The target was tubulin-specific chaperone A from Paramecium, with this sequence: MAEAPLEKKIKVLMAASKRIQKEYLAYKNEIQLFENAIQGIEDNEENALKLKKQNELLVESKSMLPNTFQRLEEINQKLIDQVVELGMMNEELTEQAQQCIDQTQLFLNQINPAMI

The starting binder was a nanobody of 126 residues: QVQLVESGGGSVQAGGSLRLSCAASGNTLSDYTIGWFRQAPGKEREGVAALLPSYGKAYYADSVKGRFTVSLDNAKNTVYLQMNSLKPEDTALYYCAAGSAYFVGFTSKTSRYDYWGQGTQVTVSA

The site lay on a mostly helical stretch of the target. Ile80, Val83, Val84 and Ile101 offered hydrophobic surface, as did Met88, which sat in a loop with Gly87. Around them were the acidic Asp81, Glu91, Glu95 and Asp102 and the polar Gln77, Thr94, Gln98 and Gln105. Both chains are numbered sequentially here, with no antibody numbering scheme.

Every structure and every effect on binding below was computed, and none was measured. Each round edited the best design so far, the incumbent, and was compared with it. The first incumbent was the starting nanobody, which could not be placed on the target with confidence.

Round 1 tried Tyr55Pro/Phe103Tyr/Phe106Leu, and with these edits the binder was predicted to be weaker than the incumbent. Position 55 lies in the nanobody's CDR2 loop, and the other two in CDR3. Proline removed an aromatic ring and constrained the backbone, tyrosine added a hydroxyl, and leucine replaced a ring with a smaller, branched group. Neither design had a reliable pose, so contacts could not explain the decline, and the starting sequence stayed.

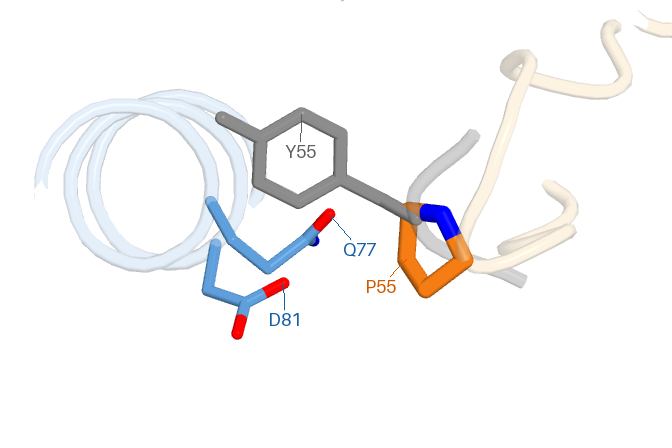
Tyr55Pro near the target's Gln77 and Asp81, with the old binder laid onto the new pose, the old side chain in gray, the new one in orange and target residues in blue. These views use one predicted model apiece and draw its polar contacts as dashes; the discussion ignores those that don't recur across predictions.

Round 2 brought Tyr55Trp/Ala101Lys/Phe103Asn, a variant that probably bound more strongly, according to the prediction. A defined pose emerged, with Trp55 resting against the target's Gln77 and Ile80. In CDR3, Asn103 only grazed the target's Gln98, and Lys101 made no consistent contact. Tryptophan's broad ring plausibly suited the hydrophobic surface at Ile80, but the edits came together and none could take the credit alone. All three were carried forward.

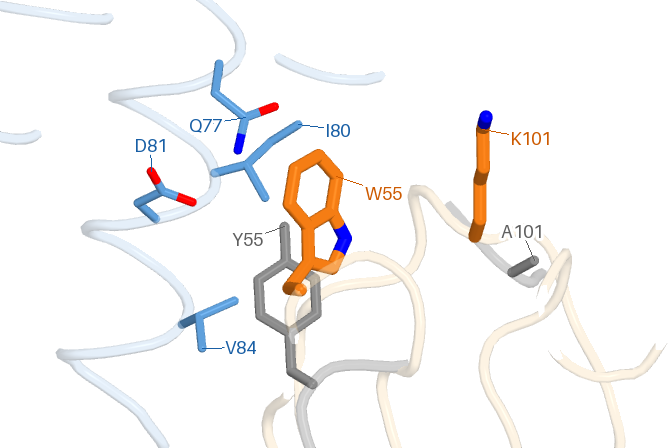
Tyr55Trp and Ala101Lys, shown with the target's Gln77, Ile80, Asp81 and Val84.

In round 3, with Leu52Val, predicted binding went down sharply. Leu52, in CDR2, had made only glancing contact with the target's Val84, yet the shorter valine left the binder without a dependable pose. So light a contact hardly explained so large a loss. Perhaps the longer side chain also supported the loops around it. Leucine stayed.

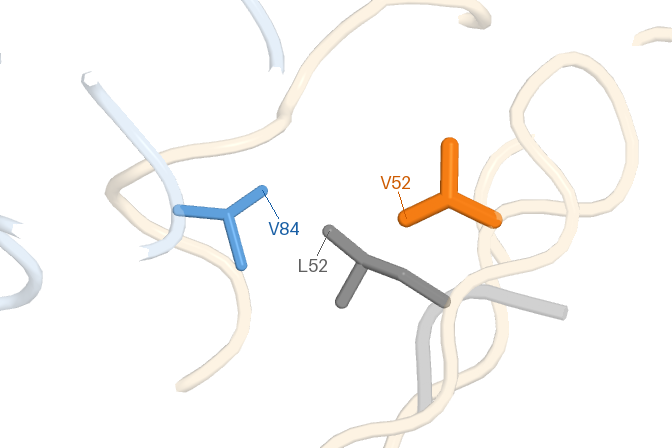
Leu52Val beside the target's Val84.

Round 4 tested Leu52Ile, which the calculations indicated was about neutral for complex formation. Ile52 had no lasting contact with the target, but the pose survived with some changes in CDR3. The backbone of Gly105 gained a hydrogen bond to the target's Gln98, and Phe106 traded the target's Met88 for Glu95. Isoleucine branches next to the backbone as valine does, but it is as large as leucine, which suggested that bulk mattered more than branching here. The incumbent kept Leu52.

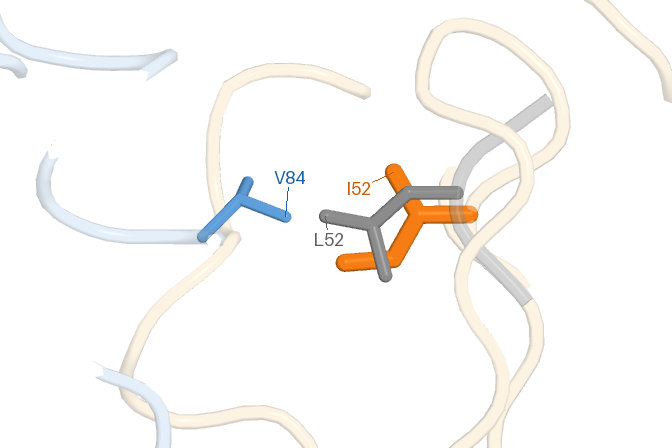
Leu52Ile beside the target's Val84.

Round 5 set Val104Ser against the incumbent, and the variant was expected to bind more weakly. Val104, in CDR3, had nestled against the target's Ile80, Val83 and Val84 while its backbone hydrogen-bonded to Gln98. With serine, the pose became uncertain. A small, polar side chain probably could not cover that hydrophobic patch as valine had, and the edit was dropped.

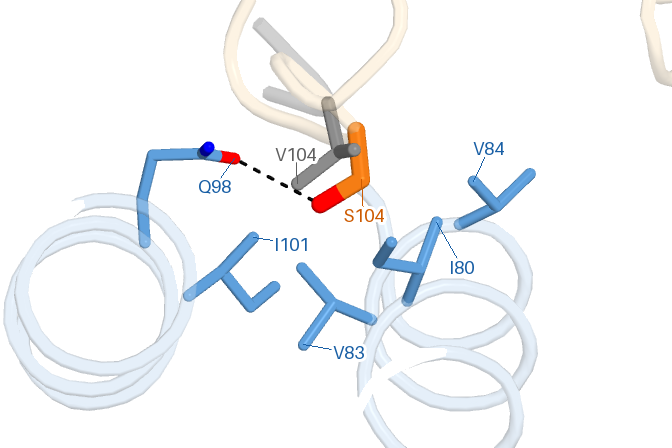
Val104Ser among the target's Ile80, Val83, Val84, Gln98 and Ile101.

For Asn103Leu, in round 6, predicted affinity declined from the incumbent's. Asn103 had merely brushed the target's Gln98, but with leucine there was no trustworthy pose. The contacts said little about why. Asparagine may have suited a solvent-facing position, or favored a useful bend in CDR3, and it was retained.

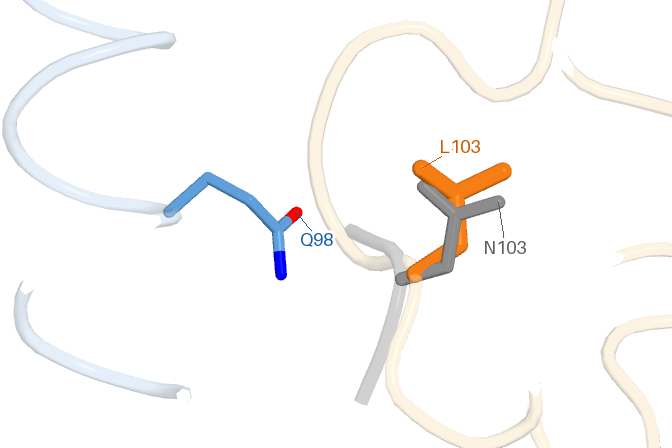
Asn103Leu near the target's Gln98.

Carrying Phe106Leu in round 7, the binder was predicted to be far stronger than the incumbent. Phe106 had leaned on the target's Met88, whereas Leu106 lay against Glu95 and Gln98, whose side chains have nonpolar carbon stems beneath their polar tips. Elsewhere, Trp55 gained a hydrogen bond to Asp81, and the Gly105 backbone gained one to Gln98. The binder also gave up Tyr102's hydrogen bond to Gln105, Lys109's salt bridge with Glu95 and Arg112's packing against Gln98.

The smaller leucine may have let CDR3 settle more comfortably along the helix. The same edit had been part of the losing combination in round 1, a reminder that a group's result need not apply to each member or in every background. Leu106 joined the incumbent.

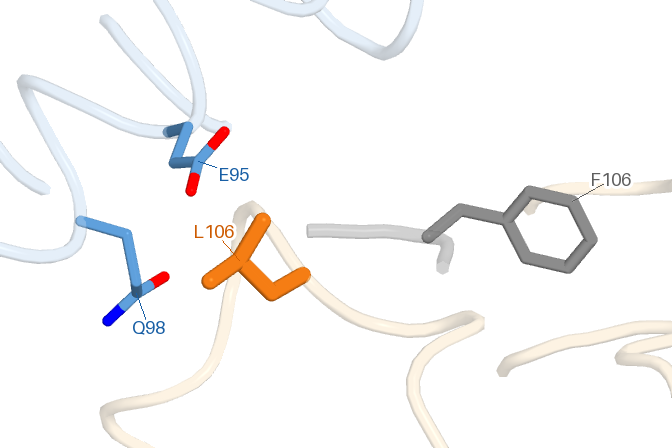
Phe106Leu with the target's Glu95 and Gln98, the old binder laid onto the new pose.

The Ser108Leu variant of round 8 probably bound more strongly, the modelling suggested. Ser108, in CDR3, had no regular partner on the target, while Leu108 reached Met88, the residue that Phe106 had once touched. Leucine and methionine are both nonpolar, so the gain likely came from burying more hydrophobic surface. This edit was also carried forward.

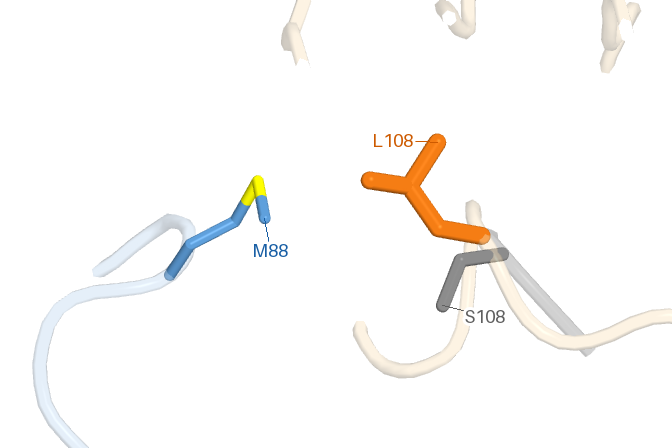
Ser108Leu beside the target's Met88.

With Trp55Tyr/Leu108Glu/Arg112Ile in round 9, computed binding fell steeply. Tyr55 kept the hydrogen bond to the target's Asp81 and the contact with Val84, but no longer covered Ile80. Glu108 scarcely met Met88, and Ile112 could not replace the salt bridge that Arg112, in CDR3, had by then formed with Asp102. The binder's Lys57 switched from packing against Val84 to hydrogen-bonding with its backbone. Lost hydrophobic cover and a more negative binder facing an acidic site could both have hurt, though their shares could not be separated. None of the edits was kept.

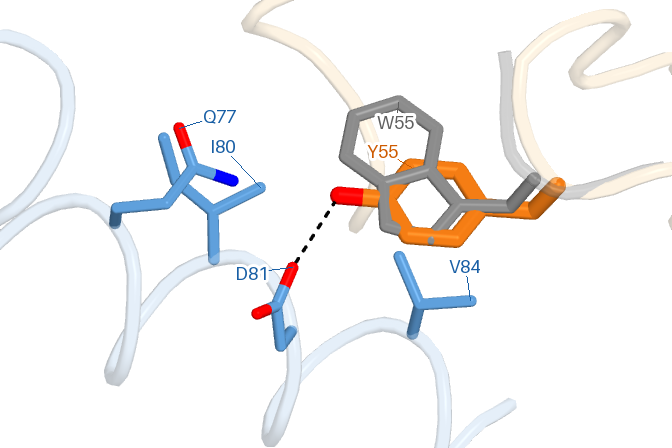
Trp55Tyr with the target's Gln77, Ile80, Asp81 and Val84.

Round 10 combined Tyr59Asp/Val104Thr/Gly105Glu, which the calculations indicated strongly disfavored complex formation. Tyr59, in CDR2, had hydrogen-bonded to the backbone of the target's Val84 and lain across Gly87 and Met88. Val104 had covered the hydrophobic patch, and both it and Gly105 had held Gln98 through their backbones. The variant had no credible pose. It put a hydroxyl at the patch and brought more negative charge toward an acidic surface, so each edit was a plausible cause. The incumbent stood.

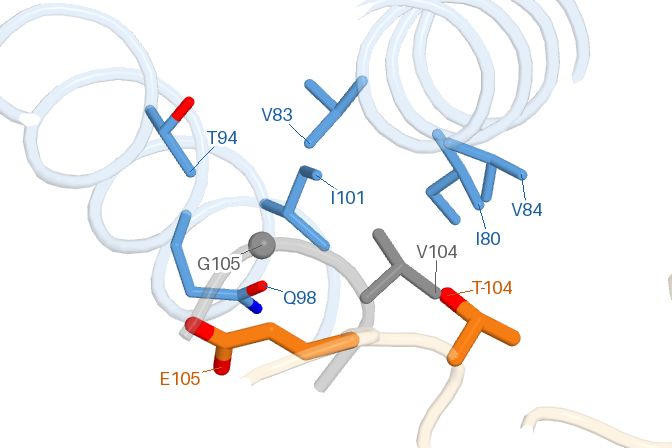
Val104Thr and Gly105Glu with the target's Ile80, Val83, Val84, Thr94, Gln98 and Ile101, the variant laid onto the earlier design's pose.

Round 11 compared Gly105Trp/Leu106Tyr/Lys109Arg with the incumbent, and the variant was predicted to bind far more weakly. Trp105 kept the backbone bond to the target's Gln98 and spread over Gly87, Met88, Glu91, Thr94, Glu95 and Gln98. Tyr106 retained leucine's contacts and added a hydrogen bond to Glu95. However, Arg109 did not maintain Lys109's salt bridge with Glu91, and Tyr59 lost its hold on Val84, Gly87 and Met88. The bulky tryptophan may have crowded Tyr59 out, although the edits were not tested separately. The new contacts evidently did not make up for the losses, and the variant was set aside.

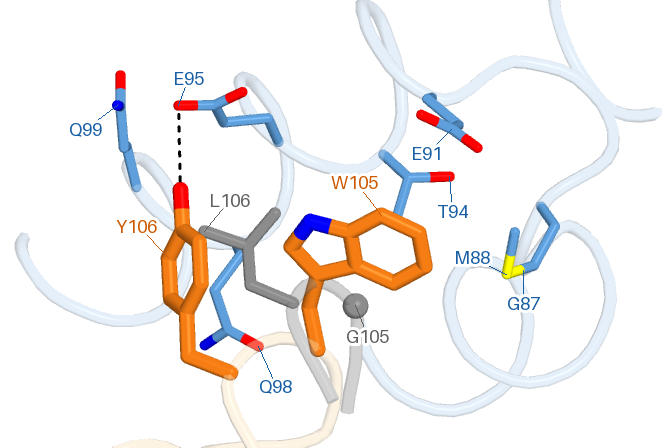
Gly105Trp and Leu106Tyr with the target's Gly87, Met88, Glu91, Thr94, Glu95 and Gln98.

For Gly105Asp, in round 12, the predicted affinity was far below the incumbent's. Gly105 had bonded to the target's Gln98 through its backbone, and with aspartate the binder could no longer be placed reliably. Repulsion from the nearby Glu91 and Glu95 was possible, but so was a simple lack of room, since glycine has no side chain and can fit where other residues cannot. Glycine stayed.

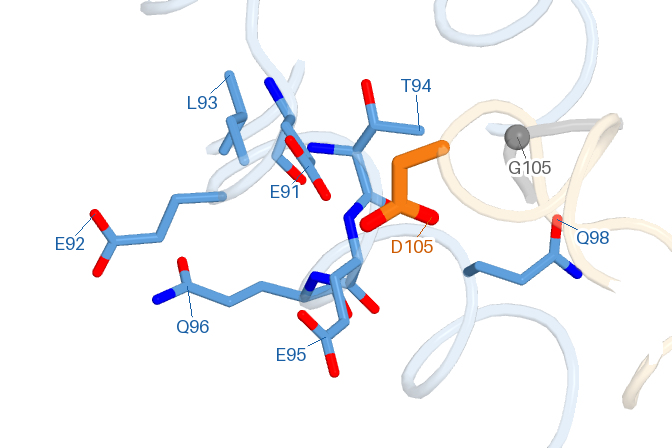
Gly105Asp near the target's Glu91, Thr94, Glu95 and Gln98, the variant laid onto the earlier design's pose.

Carrying Trp55Tyr/Gly99Ala/Leu106Phe in round 13, the binder was expected to be weaker than the incumbent. Tyr55 hydrogen-bonded to the target's Gln77 and Asp81 and packed against Asp81 and Val84, but again missed Ile80. Phe106 touched Thr94 and Glu95 in place of Glu95 and Gln98, while position 99, in CDR3, made no stable contact either way. Lys57 again traded its packing on Val84 for a bond to that residue's backbone, and Tyr59 lost Gly87. The decline fitted the preference for leucine seen in round 7, though the other edits may have contributed. The incumbent was unchanged.

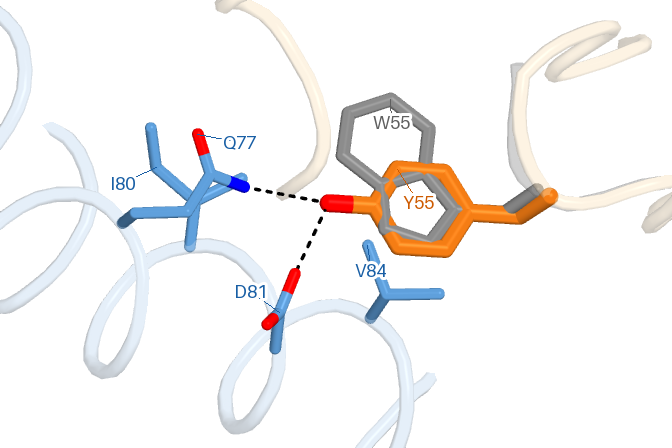
Trp55Tyr shown against the target's Gln77, Ile80, Asp81 and Val84.

In round 14, the Tyr59Asn variant probably bound much less strongly, going by the model. Tyr59's hydrogen bond to the target's Val84 backbone and its packing over Gly87 and Met88 gave way to an unresolved pose. Asparagine can form hydrogen bonds, but like the aspartate of round 10 it lacks tyrosine's reach and flat ring. Since asparagine is neutral, this position seemed to need more than the absence of a negative charge. Tyrosine was kept.

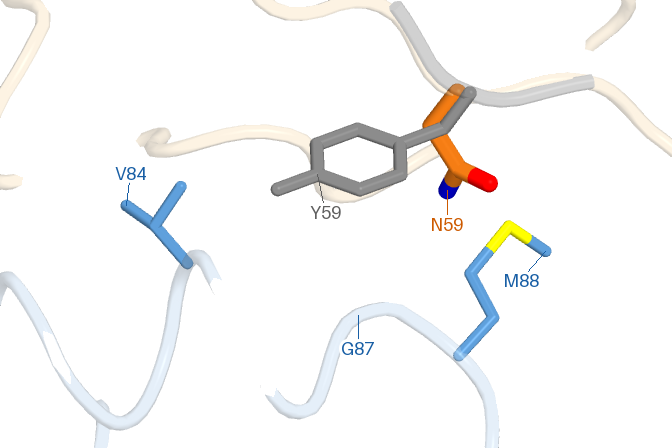
Tyr59Asn with the target's Val84, Gly87 and Met88, the variant laid onto the earlier design's pose.

With Gly105Leu in round 15, predicted binding dropped a long way. Where glycine had held the target's Gln98 by a backbone hydrogen bond, leucine left no convincing pose. Charge could not explain this loss. Every variant with a side chain here, whether acidic, aromatic or aliphatic, had fared much worse, which pointed to tight space or a backbone shape that favored glycine. The edit was rejected.

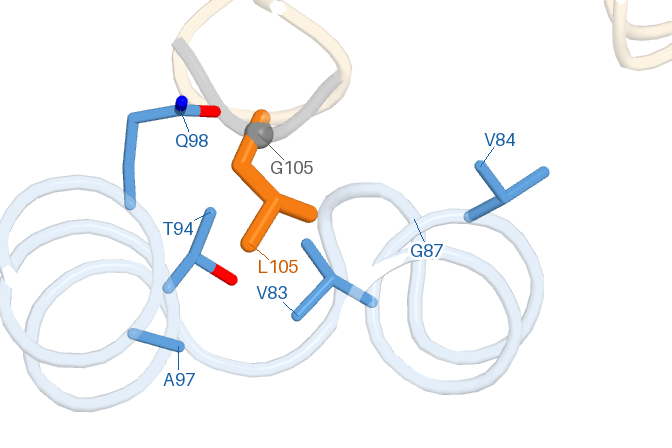
Gly105Leu among the target's Val83, Val84, Gly87, Thr94, Ala97 and Gln98, the variant laid onto the earlier design's pose.

The best design overall was the one from round 8, carrying Tyr55Trp/Ala101Lys/Phe103Asn/Phe106Leu/Ser108Leu. It was predicted to bind far better than the start, although confidence in its interface was only moderate. Its sequence was: QVQLVESGGGSVQAGGSLRLSCAASGNTLSDYTIGWFRQAPGKEREGVAALLPSWGKAYYADSVKGRFTVSLDNAKNTVYLQMNSLKPEDTALYYCAAGSKYNVGLTLKTSRYDYWGQGTQVTVSA

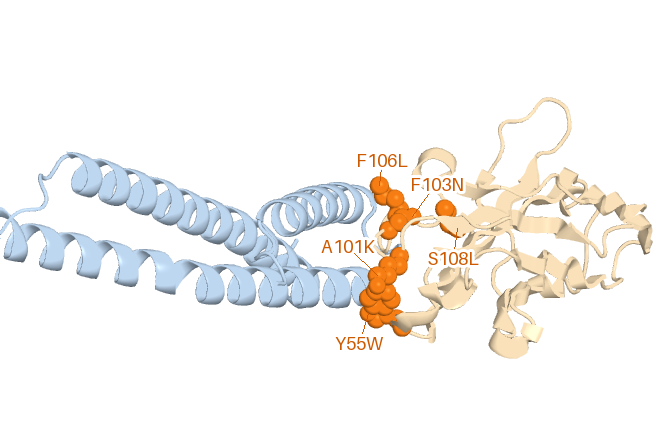
The whole final complex, with the target in pale blue, the binder in pale orange and the side chains that differ from the start as orange spheres.

The predictions favored a binder that covered the target's hydrophobic patch and hydrogen-bonded around it. In CDR2, that meant Trp55 over Ile80 and Val84 with a bond to Asp81, a leucine-sized residue at 52, Lys57 against Val84, and Tyr59 reaching Val84, Gly87 and Met88. In CDR3, they favored a nonpolar Val104 on Ile80, Val83 and Val84, leucine at 106 along Glu95 and Gln98, and another at 108 on Met88. Asparagine did better than leucine at 103. Tyr102 packed against the target's Ile80 and Gln105, and its backbone joined those of Val104 and Gly105 in holding Gln98. Lys109 and Arg112 paired with the acidic Glu91 and Asp102, though neither was tested alone.

The clearest things to avoid, by these predictions, were a side chain at 105, a short polar residue at 59 or 104, valine at 52 and a return to phenylalanine at 106. Every variant that added an acidic residue also fared much worse, although charge was never isolated as the cause.